Mutational analysis of a minibinder against a stress-response A/B barrel protein

The target was a stress-response A/B barrel domain-containing protein from Actinomycetes.

Target sequence: MIRNVVMGRVRPGAEAALEDGLAGIAALDLPGMLANHVGRDAGLRAGGWDFAITNDWTDGAAYQAYDVDPEHNVHRASVVEACEQVARVQFEIPG

Starting binder sequence: MTLEELLEKLERLQATVAAARRILIRGYEDPGYFPQTDEQFEANMEALRRYAARKFGEVYAEIEEALR

The predicted pose of the binder on its target:
């Protein structure tokens, strides 16, 4: 299985656009998607990022289909536009 | 929902669609930013068009329901 993690820091004034993009990502239901979570930083520690997206995929091919999926890319575009910084990692998990 | 709330919703939706459009176009024009093949760009722009049509249609349906 593949776990995809995206996190970002929102550009001041772009919070509404971020919320629209995150809501679009949260609503996706695509082939091979095993889990999909979106959340804002819980404030447990200083100096963190503003939000995270995590989703799990049956394999790398399912993730790659997501990465090019047009409905995902509409909302990815809204998230990217809203952010000063975005970080990403995709890693293998057991299962 | 008030008329003012509906107008604010339409303005926000327009801004969201415009922002997504800017990023998709920038990625198509700048190969290092958000790489897209010609086919992917066309598919992404069509998905944005369909998303906008769906979302604006939902807002107009809310307006019609509110006028009942």
């Amino acid at each position: 299985m593949i776990r995809n993690v995206v996190m970002g820091r929102v550009r001041p004034g772009a919070e509404a656009a971020l919320e629209d993009g995150l809501a679009g990502i949260a609503a996706l239901d695509l082939p091979g998607m095993l889990a999909n979570h979106v959340g804002r930083d819980a404030g447990l520690r200083a100096g963190g990022w503003d939000f995270a997206i995590t989703n799990d995929w049956t394999d790398g091919a399912a993730y790659q289909a997501y990465d090019v999926d047009p409905e995902h890319n509409v909302h990815r575009a809204s998230v990217v536009e809203a952010c000063e910084q975005v970080a990403r990692v995709q890693f293998e998990i057991p299962g | 929902m008030t008329l003012e709330e509906l107008l604010e919703k339409l303005e926000r939706l327009q801004a969201t669609v415009a922002a997504a459009r800017r990023i998709l176009i920038r990625g198509y024009e700048d190969p290092g930013y958000f790489p897209q093949t010609d086919e992917q760009f066309e598919a992404n722009m069509e998905a944005l068009r369909r998303y906008a049509a769906r979302k604006f249609g939902e807002v107009y349906a809310e307006i019609e329901e509110a006028l009942r």

Every judgement of binding came from a predicted score for the interface, and the structures were likewise computed rather than measured.

1. The variant carrying I23K and Y51Q was inferior by the score to the starting design, which remained the template. I23, in the binder's first helix, had rested against target A77 and E81, and Y51, in the second, against target V74 and H75. The variant could not be placed reliably on the target. Both mutations gave up hydrophobic surface, a plausible cost, but their effects could not be separated.

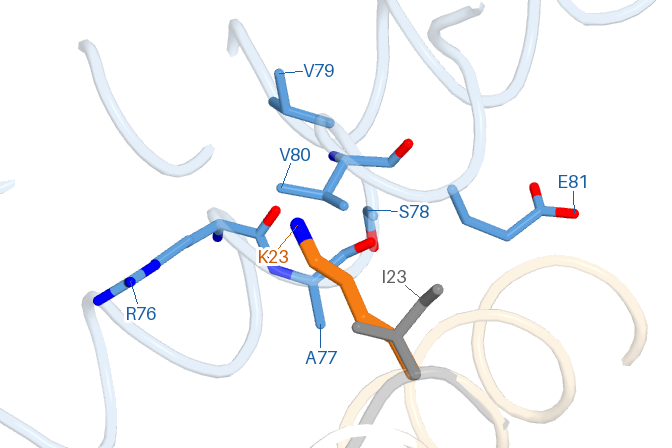
I23K is overlaid on the template's pose near target A77, V80 and E81, with the old side chain in gray, the new one in orange and target residues in blue. Dashes in these pictures mark polar contacts in a single prediction; the text counts only contacts that most of the models share.

2. F34Y, in the binder's loop, scored as inferior to the template. The phenylalanine had lain against target N73 and R76, whereas the tyrosine variant had no dependable modelled position. Since the two residues differ only by a hydroxyl, the site may have accommodated that polar group poorly.

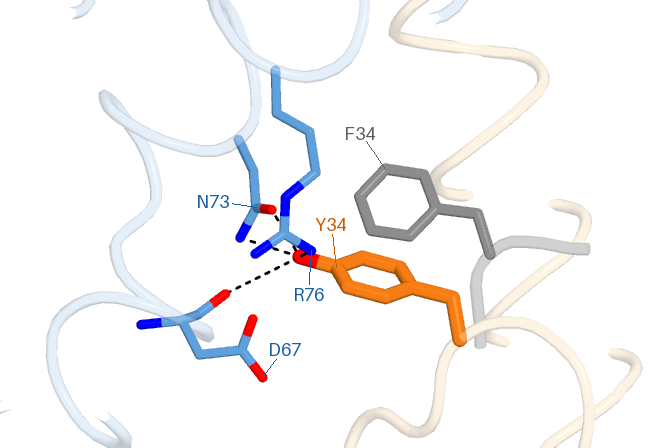
F34Y is shown beside target D67, N73 and R76.

3. Together, A47G and L48F gave an inferior score. In the template's second helix, A47 had contacted target P70 and L48 had contacted target V74, but the variant's placement was uncertain. Glycine tends to destabilize helices, and phenylalanine may have been too large for the leucine's space; either could have been responsible.

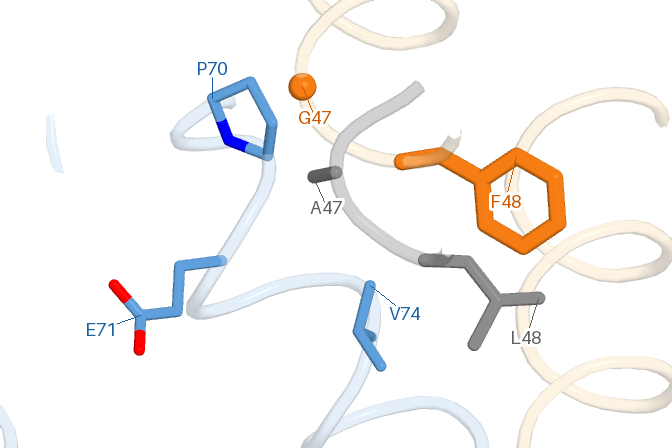
A47G and L48F appear with target P70, E71 and V74.

4. The pair A20Y and A47L was inferior by the score. Binder A20 had only grazed target V74, A77 and S78, while A47 had sat against target P70. No convincing complex was predicted. Enlarging the alanines may have held the binder's helices away from the target, although neither mutation was tested alone.

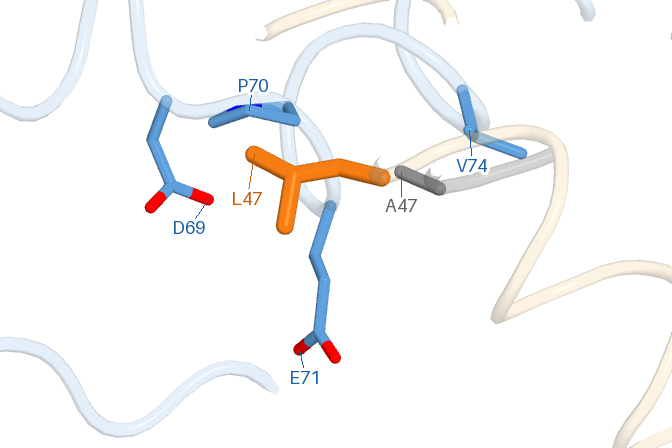
A47L is superimposed on the template's pose near target P70, E71 and V74.

5. A20S proved superior by the score and was carried forward in the new template. Where alanine had merely brushed target V74, A77 and S78, serine formed a hydrogen bond to the backbone of V74. Its hydroxyl probably helped by reaching a polar group on the target helix while adding very little bulk.

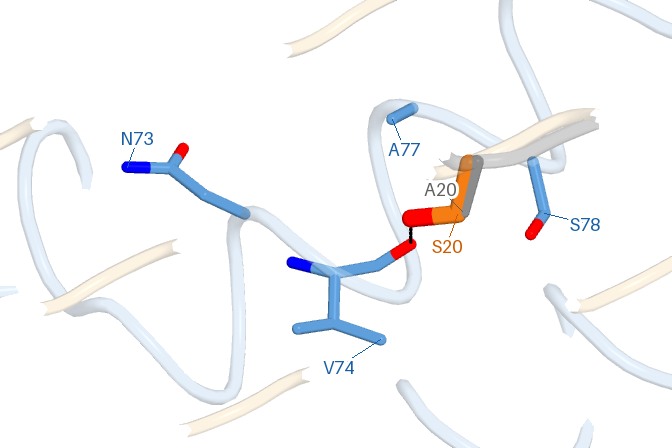
A20S is drawn among target N73, V74, A77 and S78.

6. Adding I23W and F34Y produced a variant far superior by the score, and it became the template. Binder I23 had covered target A77 and E81, and the broader tryptophan ring extended this packing to R76 and V80. In the binder's loop, F34 had leaned on target R76; Y34 lay against both N73 and R76 and made hydrogen bonds to target N73 and the backbone of D67. Binder A19 also gained contact with target S78. The earlier result for F34Y suggested that tryptophan supplied the benefit, but this variant could not establish that.

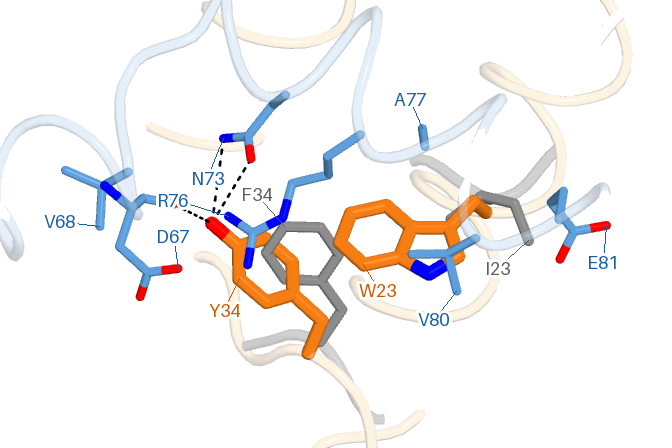
I23W and F34Y are shown with target D67, N73, R76, A77, V80 and E81.

7. By the score, L24P was far inferior to the new template. Binder L24 had made only glancing contact with target N73 and A77, so lost packing seemed an insufficient reason for the lack of a reliable complex. Proline has no backbone amide hydrogen and probably distorted the first helix immediately beside W23.

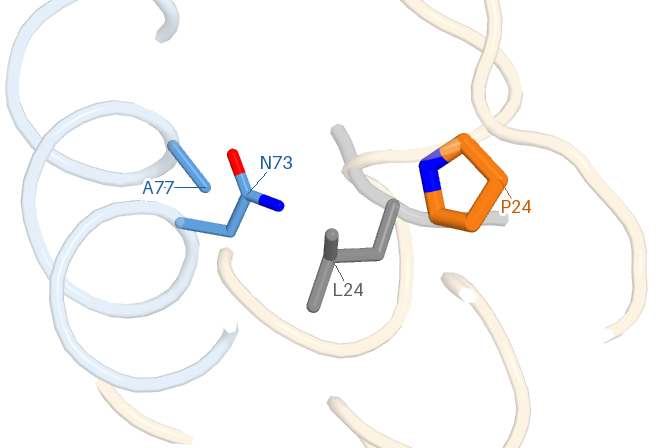
L24P is laid onto the template's pose beside target N73 and A77.

8. The combination of T16A and S20I scored as far inferior. Binder T16 had both packed against target D20 and formed a hydrogen bond with it, and binder S20 had bonded to the backbone of target V74. The variant's position was unresolved, but neither new side chain could have made these bonds. The branched isoleucine may also have crowded the interface, and the share of each mutation remained unknown.

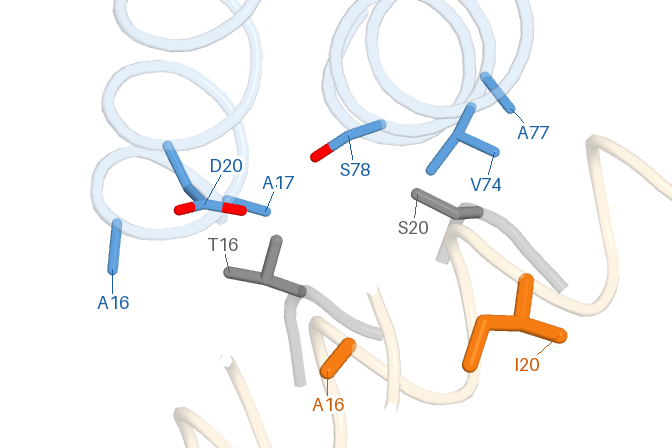
T16A and S20I appear near target D20, V74, A77 and S78.

9. S20H alone was far inferior by the score. It removed the binder hydroxyl that had bonded to the backbone of target V74, and no trustworthy arrangement of the two chains emerged. Histidine can also form hydrogen bonds, so size or geometry was the likelier problem. That reading agreed with the paired variants that had put tyrosine or isoleucine here.

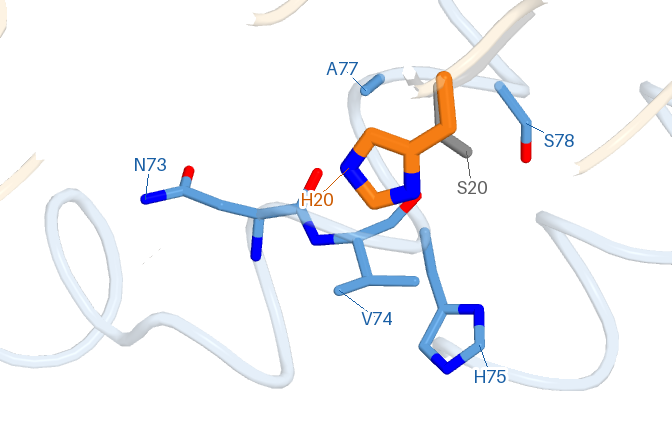
S20H is overlaid on the template's pose among target V74, A77 and S78.

10. The reversion Y34F was superior by the score and gave the next template, which retained S20 and W23. Phenylalanine kept the packing against target N73 and R76 but lost the hydrogen bonds to N73 and the D67 backbone. Those bonds may not have repaid the cost of stripping water from the hydroxyl, consistent with variant 2. Because this design differed from variant 5 only by I23W, the large gain in variant 6 could now be assigned to the tryptophan.

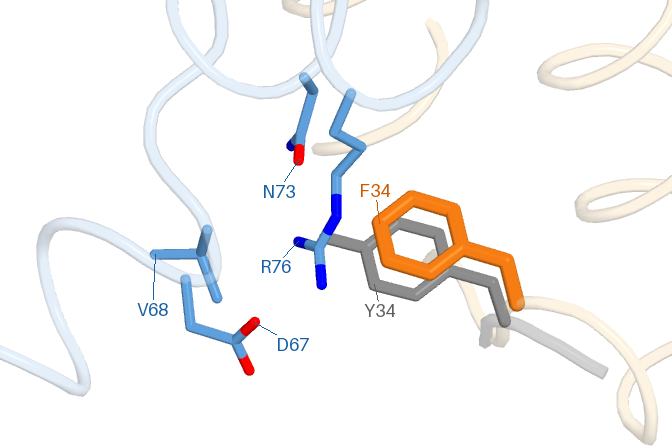
Y34F is drawn with target D67, N73 and R76.

11. With R12P, the binder became far inferior by the score. In the template, R12 had lain against target A16 and formed a salt bridge with target D20. Proline scarcely reached either residue, and binder L24 also lost its packing against target A77. Removal of the charge and disturbance of the first helix could both have contributed.

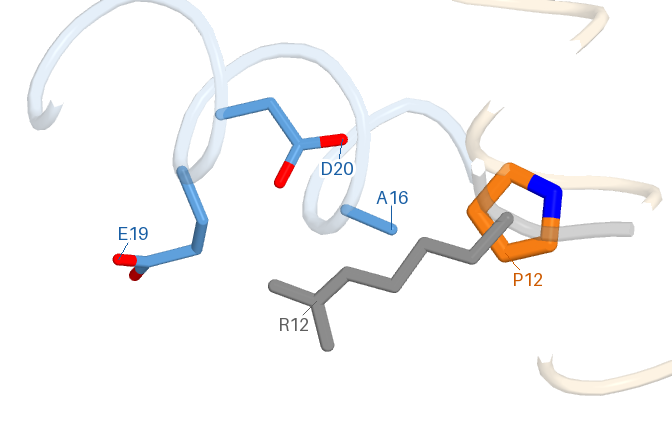
R12P is shown opposite target A16, E19 and D20.

12. W23V combined with N44W received a far inferior score. Binder W23 had spanned target R76, A77, V80 and E81, while N44, in the second helix, had rested on target N73 and shared a hydrogen bond with it. The variant was not docked with any certainty. Valine was presumably too small to replace the ring, and tryptophan may have been too large for the asparagine's site, but the two effects were confounded.

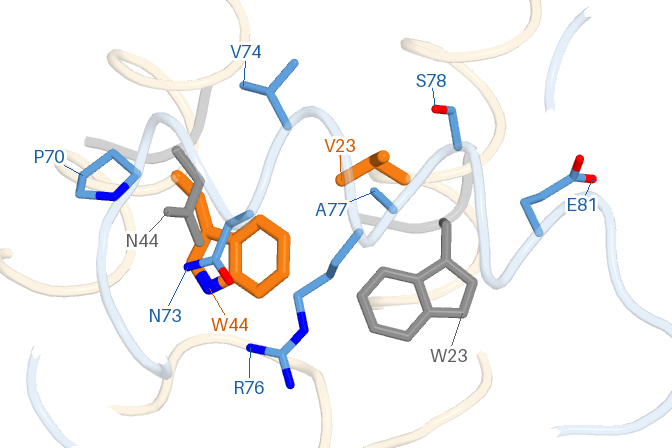
W23V and N44W are superimposed on the template's pose near target N73, R76, A77 and E81.

13. The variant bearing R12N and T16R was far inferior by the score. Binder N12 lost the salt bridge to target D20 and only skimmed target A16. Binder R16 still packed against D20 and gained contact with target S78 and a hydrogen bond to target H75, but lacked threonine's hydrogen bond to D20. Packing between binder L24 and target A77 was also lost. The new contacts apparently did not compensate for leaving the acidic D20 without its polar partners, though neither mutation was isolated.

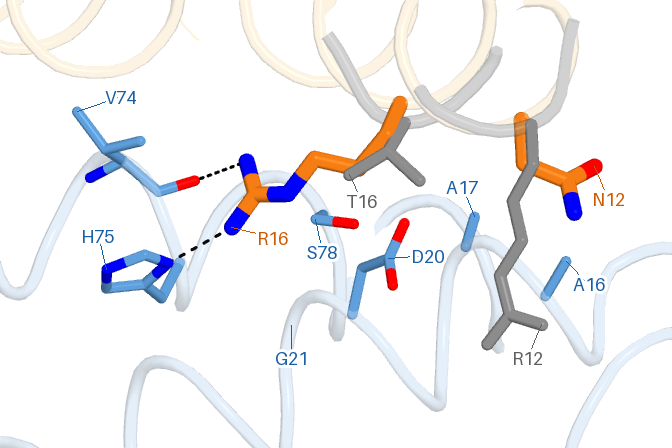
R12N and T16R appear with target A16, D20, H75 and S78.

14. The score placed A43Y as far inferior to the template. The methyl group of binder A43 had fitted against target P70, whereas the tyrosine variant yielded no credible complex. The second helix probably approached the target too closely here to admit an aromatic ring.

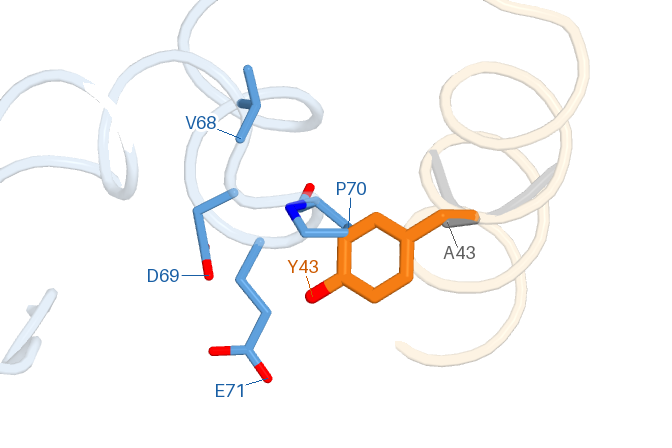
A43Y is laid onto the template's pose beside target D69, P70 and E71.

15. P35G with A43K was likewise far inferior by the score. Binder P35 had made no consistent contact with the target, A43 had met target P70, and the variant's binding mode was undefined. A long lysine could have caused the crowding proposed for tyrosine. Alternatively, glycine could have loosened the binder loop that presented F34.

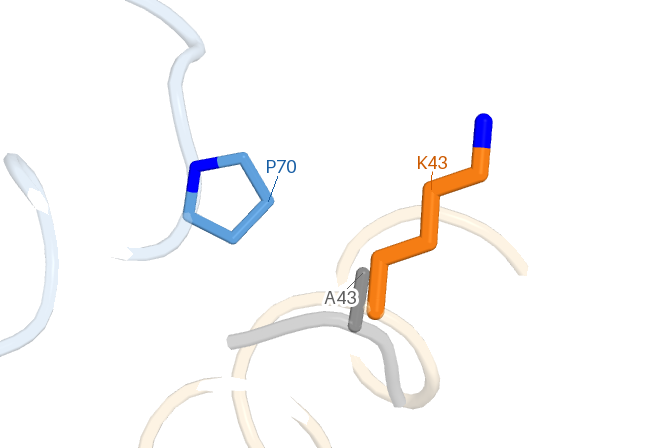
A43K is shown next to target P70.

16. W23R yielded a binder far inferior by the score. Tryptophan's contacts with target R76, A77, V80 and E81 gave way to a prediction too uncertain to interpret. Although arginine could in principle pair with E81, it would also bring positive charge near R76 and offer less nonpolar surface. The site appeared to prefer a broad hydrophobic ring, in keeping with the variants containing lysine, valine or isoleucine here.

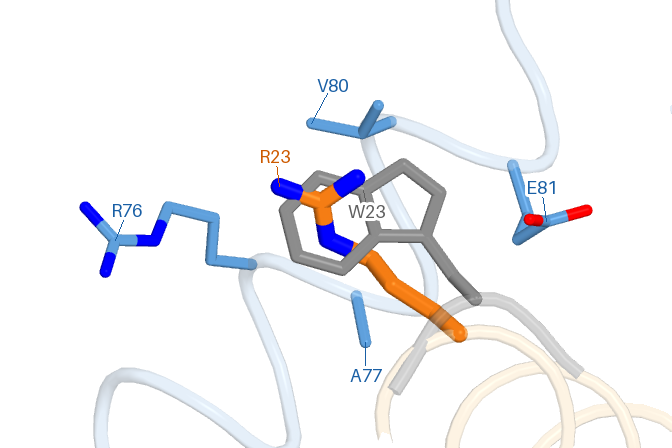
W23R is drawn against target R76, A77, V80 and E81.

17. The conservative mutation L24I was inferior by the score, and leucine was retained. Binder L24 had packed against target A77, which isoleucine only just reached. The two residues are isomers, so the loss probably reflected shape, with isoleucine branching closer to the backbone and placing less bulk against the target.

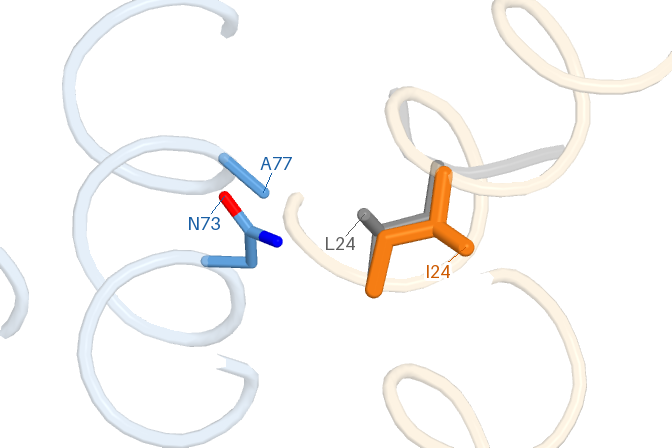
L24I appears beside target N73 and A77.

The best design overall was variant 10, which differed from the starting binder by A20S and I23W. It was far superior to the start by the score, and its interface was predicted with confidence.

Final binder sequence: MTLEELLEKLERLQATVAASRRWLIRGYEDPGYFPQTDEQFEANMEALRRYAARKFGEVYAEIEEALR

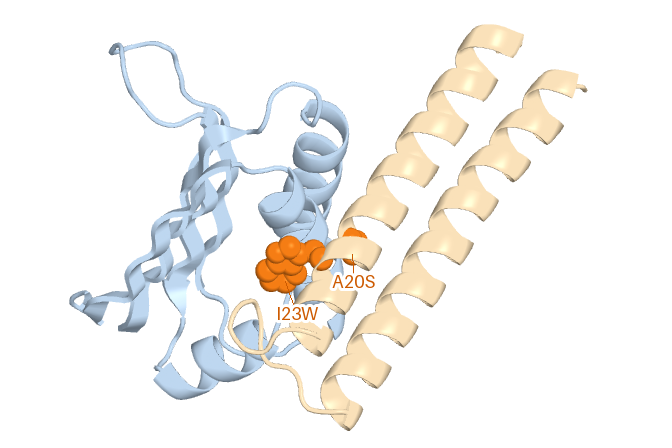
The whole final complex is shown with the target in pale blue, the binder in pale orange and the side chains introduced by A20S and I23W as orange spheres.

The predictions most clearly favored tryptophan at binder position 23, spread across target R76, A77, V80 and E81, and a small hydrogen-bonding serine at position 20, facing the backbone of target V74. They preferred phenylalanine to tyrosine at binder position 34, against target N73 and R76, and leucine to isoleucine at position 24, against target A77.

Other preferences rested partly on paired mutations and were less certain. The favored binder offered a positive R12 and a hydroxyl-bearing T16 to target D20, small alanines at positions 43 and 47 to target P70, and the N44 amide to target N73. Its hydrophobic L48 and aromatic Y51 covered target V74, with Y51 also reaching H75. Binder A19 lay against target S78 and E81, and binder R22 formed a salt bridge with E81, but neither position was varied.

The predictions disfavored proline in the binder's first helix, bulky residues at positions 20 and 43, basic or smaller residues at position 23, and removal of the polar partners of target D20. Additional hydrogen bonds were not rewarded automatically: a hydroxyl improved predicted binding at binder position 20 but weakened it at position 34.